Designing an antibody Fv against a yeast BolA-like protein

The site on this BolA-like protein from Saccharomycetaceae poses a problem of mixed chemistry. Its strands expose greasy side chains among polar and charged ones, so a binder must cover the former without burying the latter unpaired. All structures and binding effects described here were computed, and none was measured in a laboratory.

Target sequence: MILPLRWPVQRAATRFVRAGLRLYSVTAEESMIHEKLSKALQPKRLQVVDISGGCGSMFAIEVSSEKFKGLSIVKQHKLVNEILKDDIPRWHGLQLRTKAE

Starting Fv: VH: EVQLVESGGGLVQPGGSLRLSCAASGFTFRDFIMHWVRQAPGKGLEWVAVIITKVNIPAYADSVKGRFTISADTSKNTAYLQMNSLRAEDTAVYYCARGRGRNSTIIGYWGQGTLVTVSS VL: DIQMTQSPSSLSASVGDRVTITCRASQDISNKLAWYQQKPGKAPKLLIYSASSLQSGVPSRFSGSGSGTDFTLTISSLQPEDFATYYCQQHYGFPFTFGQGTKVEIK

Backbone model:
């Protein structure tokens, strides 16, 4: 049983199906980056969005972490860039928002 | 049906400010990336700004950085462009535009534009 | 910033002609190129995205090709309603720059 599927509102964040109309999904690369940042930063808030239409070439990332306390914005971004140093060379762009929380 | 309606254009003196609005309907606003693109009279298209609405992260062209602020209010399904320290070279029709698909930066739909004239 | 250079700046052609417009990027942008049509007094309209993908509702006489730095828009049989200015835009990375436009006049 693969897809008897309706996408009811109560499962807006459902386990996903690629059935021609995508209501909600997270790409494999979004999940991998999310996991990597979660482990490194124990963030209070983290969102990872592929903004290239699923091609994995441009990302927007919002992350808040106590590990950013006492760091300038430039240093917060450098910390994220270091965590993602093996990923960023594959990307054509990264829009990043960090917050000390 | 996707609709984008710009407003807030007009005549302003150099150094002045204007706020443009883009009222959106026919789609789930927070799922789509919004752009502003401008066109000076008789000239080509110039990309101005984008807001990645899902995470509320903006980006700007160098020509407007520090003077313009793009924002989005998901409760009103509206994008804004706050334009400060306006110059004569900012004179243009300003188009609001939406991404072709969810979380896509490819521009797929355009409003009809609103004219901003910066003149003494 | 990625510079986008269109050629020619303008052209005149007859109904039924095959028209080719080129766009060159200052660096490799893969297939991340869109084409827009703008008629006088109107907003632009998306024709082609990802170099060769036709937007829904766009007539099949429009096609796009290219990858890397060199891209073309082709109109296989020019129609009277194709009188417009055409713009390329890279969607490879910020800022999303446009070419300077190509004006197509129907002779």
């Amino acid at each position: 049983m693969i897809l008897p599927l309706r996408w009811p509102v109560q499962r807006a964040a459902t386990r996903f199906v690629r059935a021609g109309l995508r209501l909600y999904s997270v790409t494999a690369e979004e999940s991998m980056i999310h996991e990597k940042l979660s482990k490194a930063l124990q963030p209070k808030r983290l969102q990872v969005v592929d903004i290239s239409g699923g091609c994995g070439s441009m990302f927007a990332i919002e992350v808040s972490s106590e590990k950013f306390k006492g760091l300038s914005i430039v240093k917060q971004h450098k910390l994220v860039n270091e965590i993602l140093k093996d990923d960023i060379p594959r990307w054509h762009g990264l829009q990043l928002r960090t917050k000390a929380e | 049906e996707v609709q984008l309606v710009e407003s807030g254009g007009g005549l302003v003196q150099p150094g002045g400010s204007l706020r443009l609005s883009c009222a959106a309907s026919g789609f789930t606003f927070r799922d789509f990336i919004m752009h502003w693109v401008r066109q000076a009279p008789g000239k080509g298209l110039e990309w101005v700004a984008v807001i990645i609405t899902k995470v509320n992260i903006p980006a700007y062209a160098d020509s407007v950085k520090g003077r313009f602020t793009i924002s989005a209010d998901t409760s009103k399904n509206t994008a804004y462009l706050q334009m400060n320290s306006l110059r004569a070279e900012d004179t243009a029709v300003y188009y609001c535009a939406r991404g072709r698909g969810r979380n896509s930066t490819i521009i797929g739909y355009w409003g009809q534009g609103t004219l901003v004239t910066v003149s003494s | 910033d990625i510079q986008m250079t269109q050629s020619p700046s303008s052209l005149s052609a007859s109904v039924g002609d095959r028209v080719t417009i080129t766009c060159r990027a200052s660096q490799d942008i893969s297939n991340k190129l869109a084409w827009y049509q703008q008629k006088p007094g109107k907003a632009p309209k998306l024709l082609i995205y990802s170099a060769s993908s036709l937007q829904s509702g766009v007539p099949s006489r429009f096609s796009g090709s290219g990858s890397g730095t060199d891209f073309t828009l082709t109109i296989s049989s020019l129609q009277p309603e194709d009188f417009a200015t055409y713009y390329c835009q890279q969607h490879y990375g910020f800022p999303f720059t446009f070419g300077q436009g190509t004006k197509v006049e129907i002779k």

Residues are numbered sequentially along each chain, without an antibody numbering scheme. Binder residues are marked VH or VL, and unmarked residues belong to the target. Each variant was made from, and compared with, the best design up to that point, called the parent.

1. VH Thr105Leu with VL Tyr92Lys was a far poorer predicted binder than the starting design. In CDR-H3, VH Thr105 had hydrogen-bonded to the Ile51 backbone and lain against Ile51 and Met58. In CDR-L3, VL Tyr92 had packed against and hydrogen-bonded to His92. The variant could not be placed reliably, so its contacts were unknown.

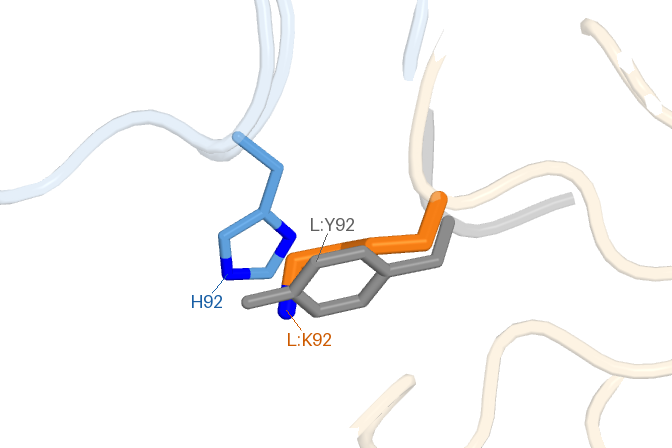
VL Tyr92Lys overlaid on the parent's pose near His92, with the old side chain gray, the new one orange and target residues blue. Dashes in these pictures mark polar contacts in a single prediction; the text counts only contacts that most of the models share.

2. Pairing VH Thr105Leu with VL Tyr92Leu also came out far behind in the prediction, with no dependable pose. Neither a charged nor an aliphatic replacement for the tyrosine had worked, but both variants shared VH Leu105, which could itself have been responsible.

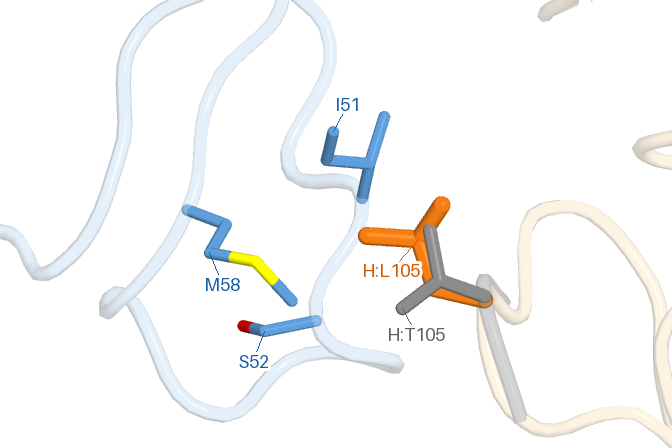
VH Thr105Leu overlaid on the parent's pose near Ile51, Ser52 and Met58.

3. With VH Ile57Val, VH Pro58Ile and VL Lys32Thr, the modelled interaction got much weaker. VH Ile57 had rested on Gln95 and Arg97, while the other two only grazed the target. No reliable pose emerged. Shortening the isoleucine may have cost packing, and losing the proline may have loosened CDR-H2.

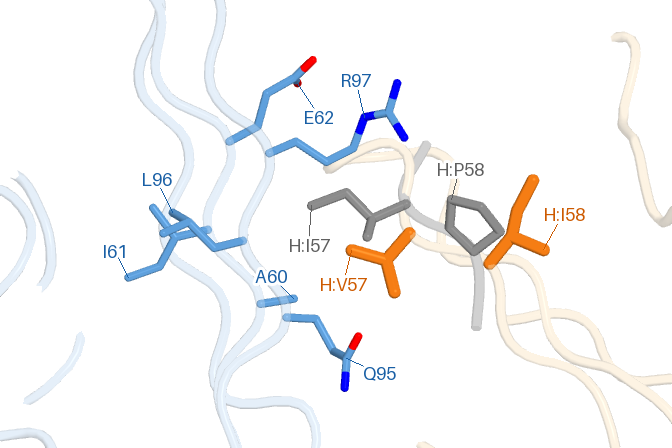
VH Ile57Val and Pro58Ile near Gln95, Leu96 and Arg97.

4. VH Asn56Tyr, VH Ser104Ala and VL His91Asn gave a poorer predicted binder. VH Tyr56 kept the backbone hydrogen bond to Arg97, the other two positions stayed marginal, and VL Phe94 gained contact with Met58. These contacts did not explain the decline.

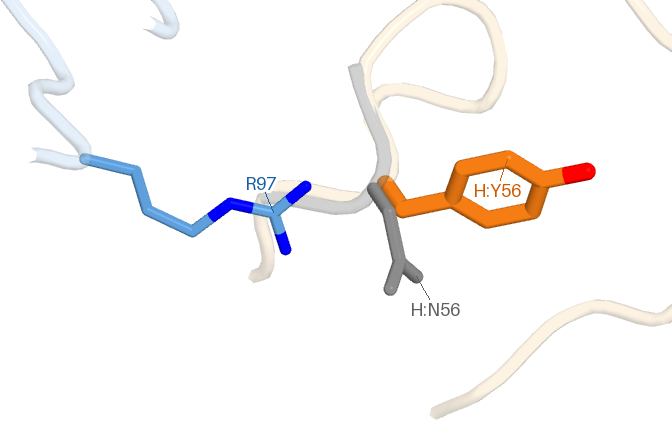
VH Asn56Tyr beside Arg97.

5. VH Ile33Phe with VH Lys54Arg came out behind in the prediction. The phenylalanine still lay against Ile51, and VL Phe94 again reached Met58. However, the arginine only brushed Gln47, whereas the lysine had packed on Val49. Uncovering that hydrophobic residue was a plausible cost.

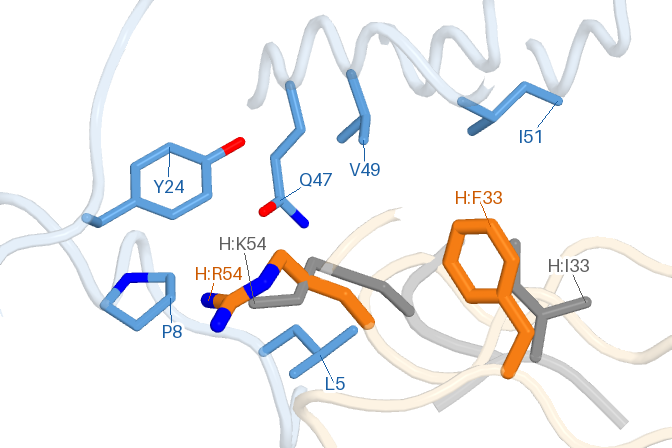
VH Lys54Arg and Ile33Phe near Gln47, Val49 and Ile51.

6. Combining VH Ile33Val, VH Thr105Ile and VL Phe94Ile made the modelled interaction far weaker. All three original residues had packed around Ile51, and the variant had no trustworthy pose. Reshaping so much of one pocket may have spoiled its fit, even with hydrophobic replacements.

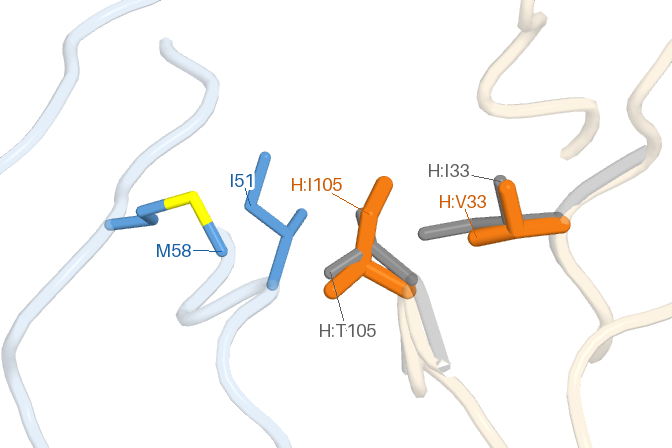
VH Thr105Ile and Ile33Val overlaid on the parent's pose near Ile51 and Met58.

7. VH Asp31Glu, VH Lys54Gln and VH Thr105Val produced a better predicted binder, which became the parent. The pose shifted. In CDR-H1, where aspartate had made no steady contact, the longer glutamate formed a salt bridge with Arg22 and hydrogen-bonded to and packed against Tyr24. VH Gln54 preserved the Val49 contact.

VH Val105, similar in shape to threonine, kept the packing and backbone-to-backbone hydrogen bond with Ile51, but lost the hydroxyl's bond and the Met58 contact. VH Ile52 also left Gln95. The glutamate's new partners may have outweighed these losses, though no substitution was tested alone.

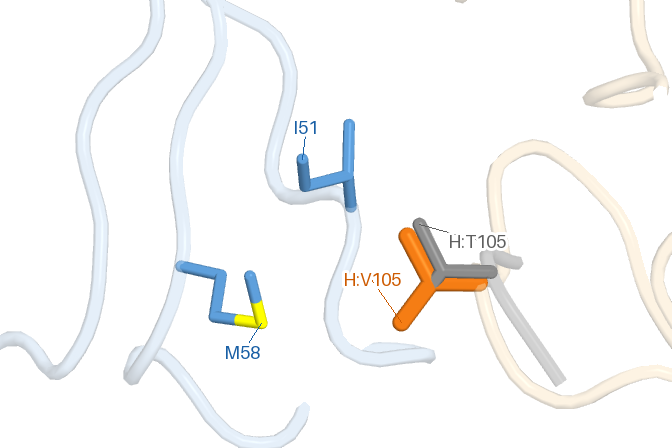
VH Thr105Val beside Ile51 and Met58.

8. VH Ile57Phe, VH Asn103Phe and VL Gly93Asp fell far behind the new parent in the prediction, and no pose was dependable. VH Ile57 had covered Gln95 and Arg97, VH Asn103 had covered Val49, and VL Gly93 had skimmed Met58 and His92. Larger side chains may have crowded these spots.

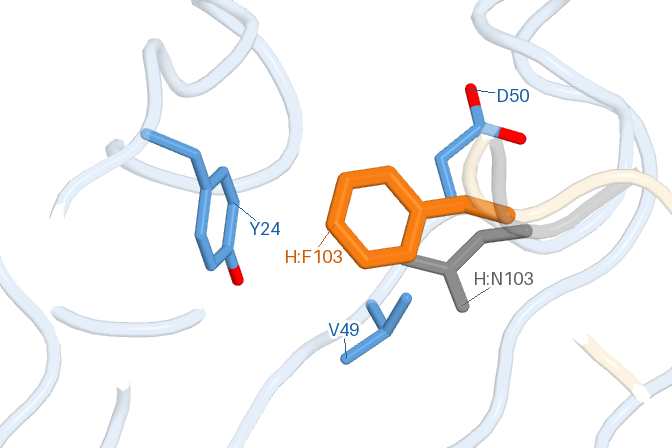
VH Asn103Phe near Tyr24, Val49 and Asp50.

9. With VH Ile52Met and VH Val55Leu, the modelled interaction weakened sharply. VH Ile52 had packed on Ile51 and Ala60, and VH Val55 on Gln47 and Glu62, with a backbone hydrogen bond to Arg97. The Fv now docked differently, the methionine meeting Met32 and the leucine Lys36 and Lys39. The original site may have needed the compact, β-branched shapes.

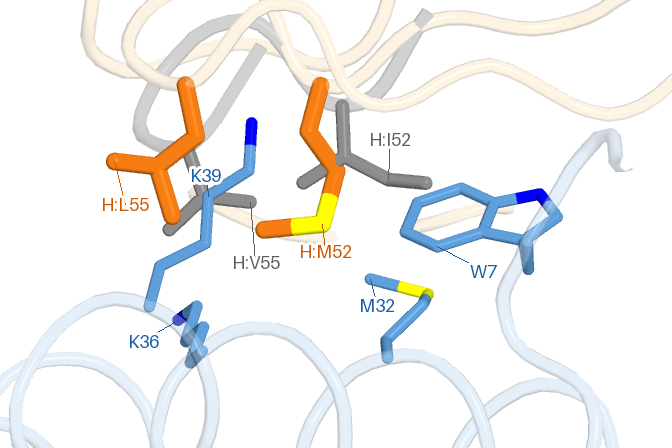
VH Val55Leu and Ile52Met near Met32, Lys36 and Lys39, with the parent overlaid on the new pose.

10. VH Asn56Thr with VL Phe96Val came out ahead in the prediction, and both substitutions were carried forward. VH position 56 went from a backbone hydrogen bond with Arg97 to a glancing touch, and VL position 96 lost its packing on Met58. Meanwhile, VH Ile52 regained Gln95. The smaller residues may have let their neighbours settle better, but the contacts explained little of the gain.

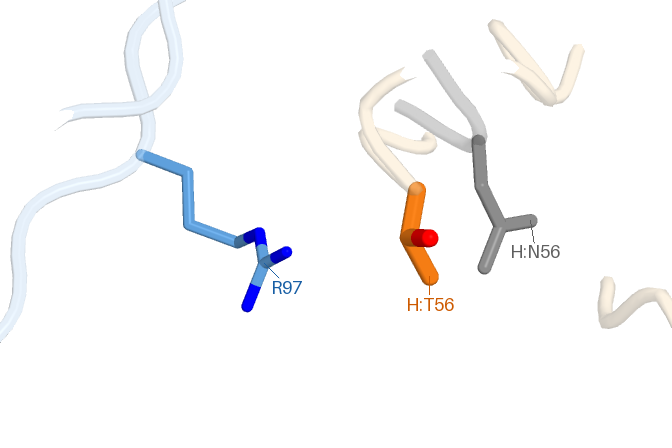
VH Asn56Thr beside Arg97.

11. VH Ala59Gln with VH Arg102Val was a poorer predicted binder. The glutamine packed against and hydrogen-bonded to Gln95, which alanine had hardly reached. VH position 102 stayed peripheral, grazing Tyr24 but no longer Ser25. The contacts gave no clear reason, although a new hydrogen bond need not repay the cost of displacing water.

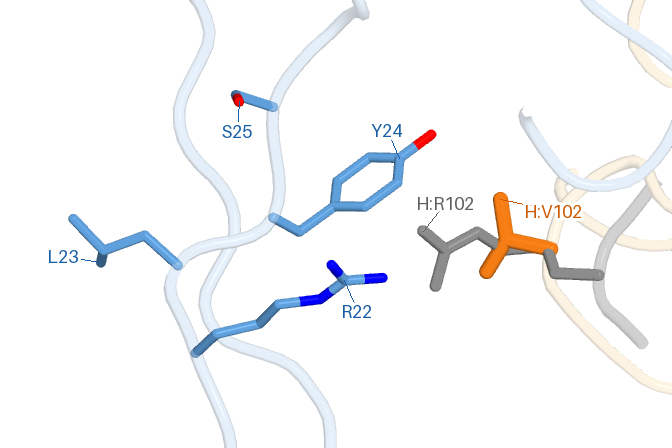
VH Arg102Val near Arg22, Tyr24 and Ser25.

12. VH Ile33Leu with VL Gly93Arg came out about level in the prediction, so the parent was kept. Leucine covered Ile51 as isoleucine had, the arginine only skimmed Met58 and His92, and VH Val105 picked up Met58. Exchanging similar hydrophobic residues at VH position 33 appeared tolerable.

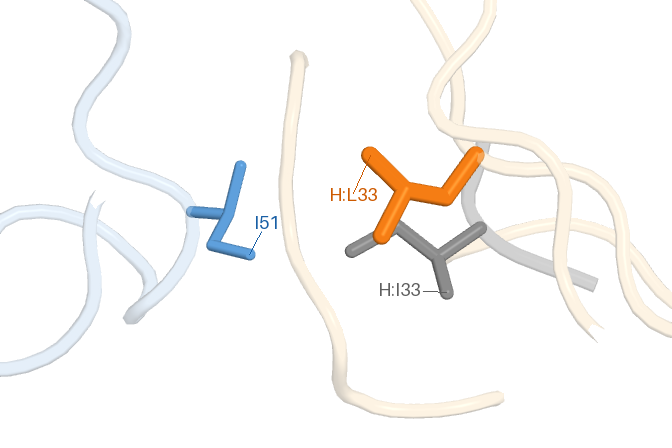
VH Ile33Leu beside Ile51.

13. VH Arg30Trp, VH Val55Leu and VH Asn103Asp made a much poorer predicted binder. Yet the tryptophan packed on Tyr24, the leucine traded Glu62 for Val49, Ala60 and Ile61, and the aspartate bonded to Arg22 and Tyr24. VH Gln54 turned toward those two residues, abandoning Val49 and a backbone hydrogen bond to Gln47, while VH Ile57 lost Leu96. The new contacts seemingly displaced more useful ones.

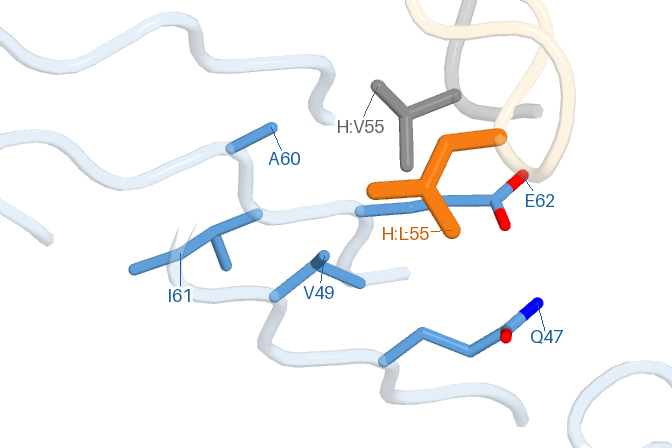
VH Val55Leu among Gln47, Val49, Ala60, Ile61 and Glu62.

14. VH Thr56Asn with VL Gly93Arg left the modelled interaction far weaker. The restored asparagine recovered its backbone hydrogen bond to Arg97, and the arginine bonded to the His92 backbone. However, the pose shifted, VH Ile52 lost Ala60 and Gln95, and VH Gln54 lost its backbone bond to Gln47. Since the arginine had been tolerated in variant 12, the reversion or the combination was suspect.

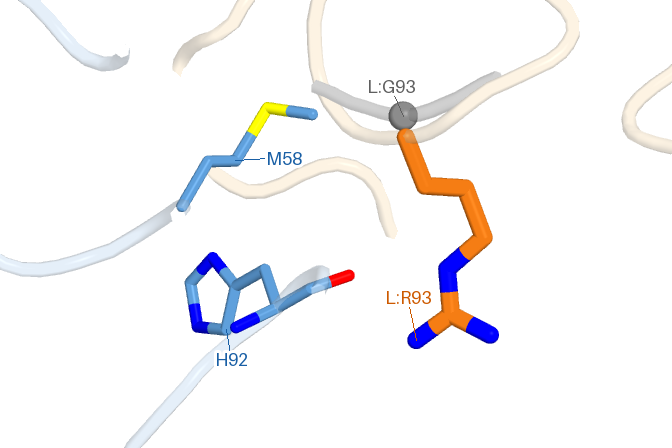
VL Gly93Arg near Met58 and His92.

15. VH Val55Asp, VH Asn103Trp and VL Asn31Ser came out far behind in the prediction, without a reliable pose. The aspartate would have put negative charge where valine had met Glu62, and the tryptophan added bulk beside Val49. Either could have hurt. VL Asn31 had made no steady contact.

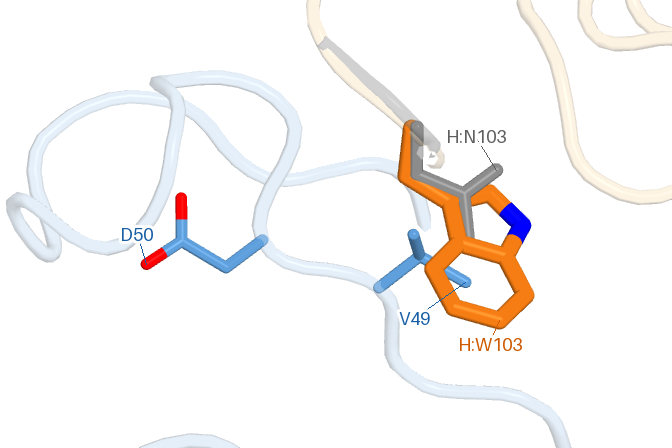
VH Asn103Trp overlaid on the parent's pose near Val49 and Asp50.

16. VH Asn103Asp with VL Tyr92Gly was a far poorer predicted binder. The aspartate kept Val49 and added a salt bridge to Arg22 and a hydrogen bond to Tyr24. As in variant 13, however, VH Gln54 left Val49 and VH Ile57 left Leu96, suggesting that the aspartate drove this rearrangement. Glycine also removed the ring that had covered His92.

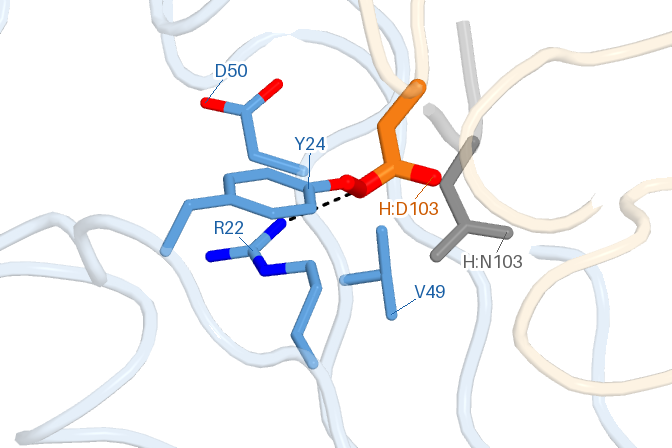
VH Asn103Asp among Arg22, Tyr24, Val49 and Asp50.

17. With VH Val105Arg, VL Ser30Leu and VL Tyr92His, the modelled interaction got much weaker, and no pose was trustworthy. A long, charged side chain probably fitted badly where valine had paired its backbone with Ile51. The tyrosine that packed on His92 was also replaced, whereas VL Ser30 had lacked a steady partner.

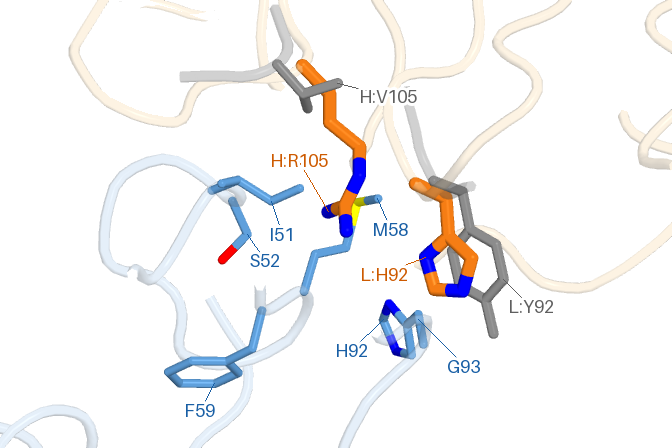
VH Val105Arg and VL Tyr92His overlaid on the parent's pose near Ile51, Met58 and His92.

The best design was variant 10, carrying VH Asp31Glu, Lys54Gln, Asn56Thr and Thr105Val, plus VL Phe96Val. It was a far better predicted binder than the starting Fv, although its interface was modelled with only moderate confidence.

Final Fv: VH: EVQLVESGGGLVQPGGSLRLSCAASGFTFREFIMHWVRQAPGKGLEWVAVIITQVTIPAYADSVKGRFTISADTSKNTAYLQMNSLRAEDTAVYYCARGRGRNSVIIGYWGQGTLVTVSS VL: DIQMTQSPSSLSASVGDRVTITCRASQDISNKLAWYQQKPGKAPKLLIYSASSLQSGVPSRFSGSGSGTDFTLTISSLQPEDFATYYCQQHYGFPVTFGQGTKVEIK

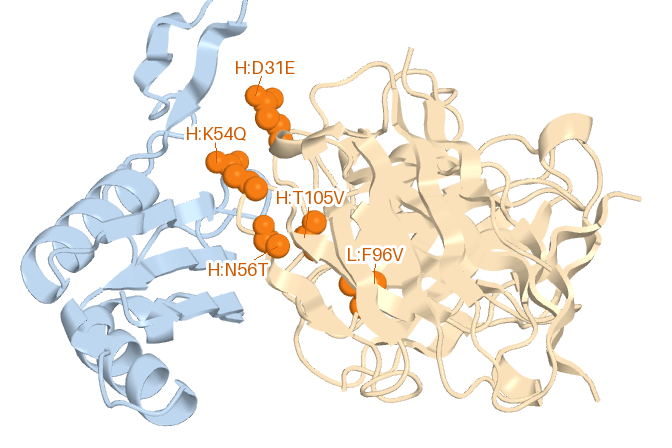
The final complex, with the target pale blue, the binder pale orange and the side chains that differ from the start as orange spheres.

The predictions favored a hydrophobic surround for Ile51: isoleucine or leucine at VH 33, isoleucine at VH 52 and phenylalanine at VL 94. A compact residue at VH 105, valine in the best design, held the backbone hydrogen bond to Ile51. Along the strands, VH Val55 and VH Ile57 supplied β-branched packing around Gln47, Glu62 and Gln95 to Arg97, with threonine favored between them. Neutral amides at VH 54 and VH 103 covered Val49, with VH Gln54 also hydrogen-bonding to Gln47. VL Tyr92 and VL Lys32 lay against His92. The VH Glu31 salt bridge was absent from the final model, leaving its value uncertain.

The predictions argued against enlarging VH 55, 57, 103 or 105, placing aspartate at VH 55 or 103, and replacing VL Tyr92. Because substitutions always came in groups, these preferences were inferences. Overall, the models favored small adjustments that preserved the central packing over new contacts that disturbed it.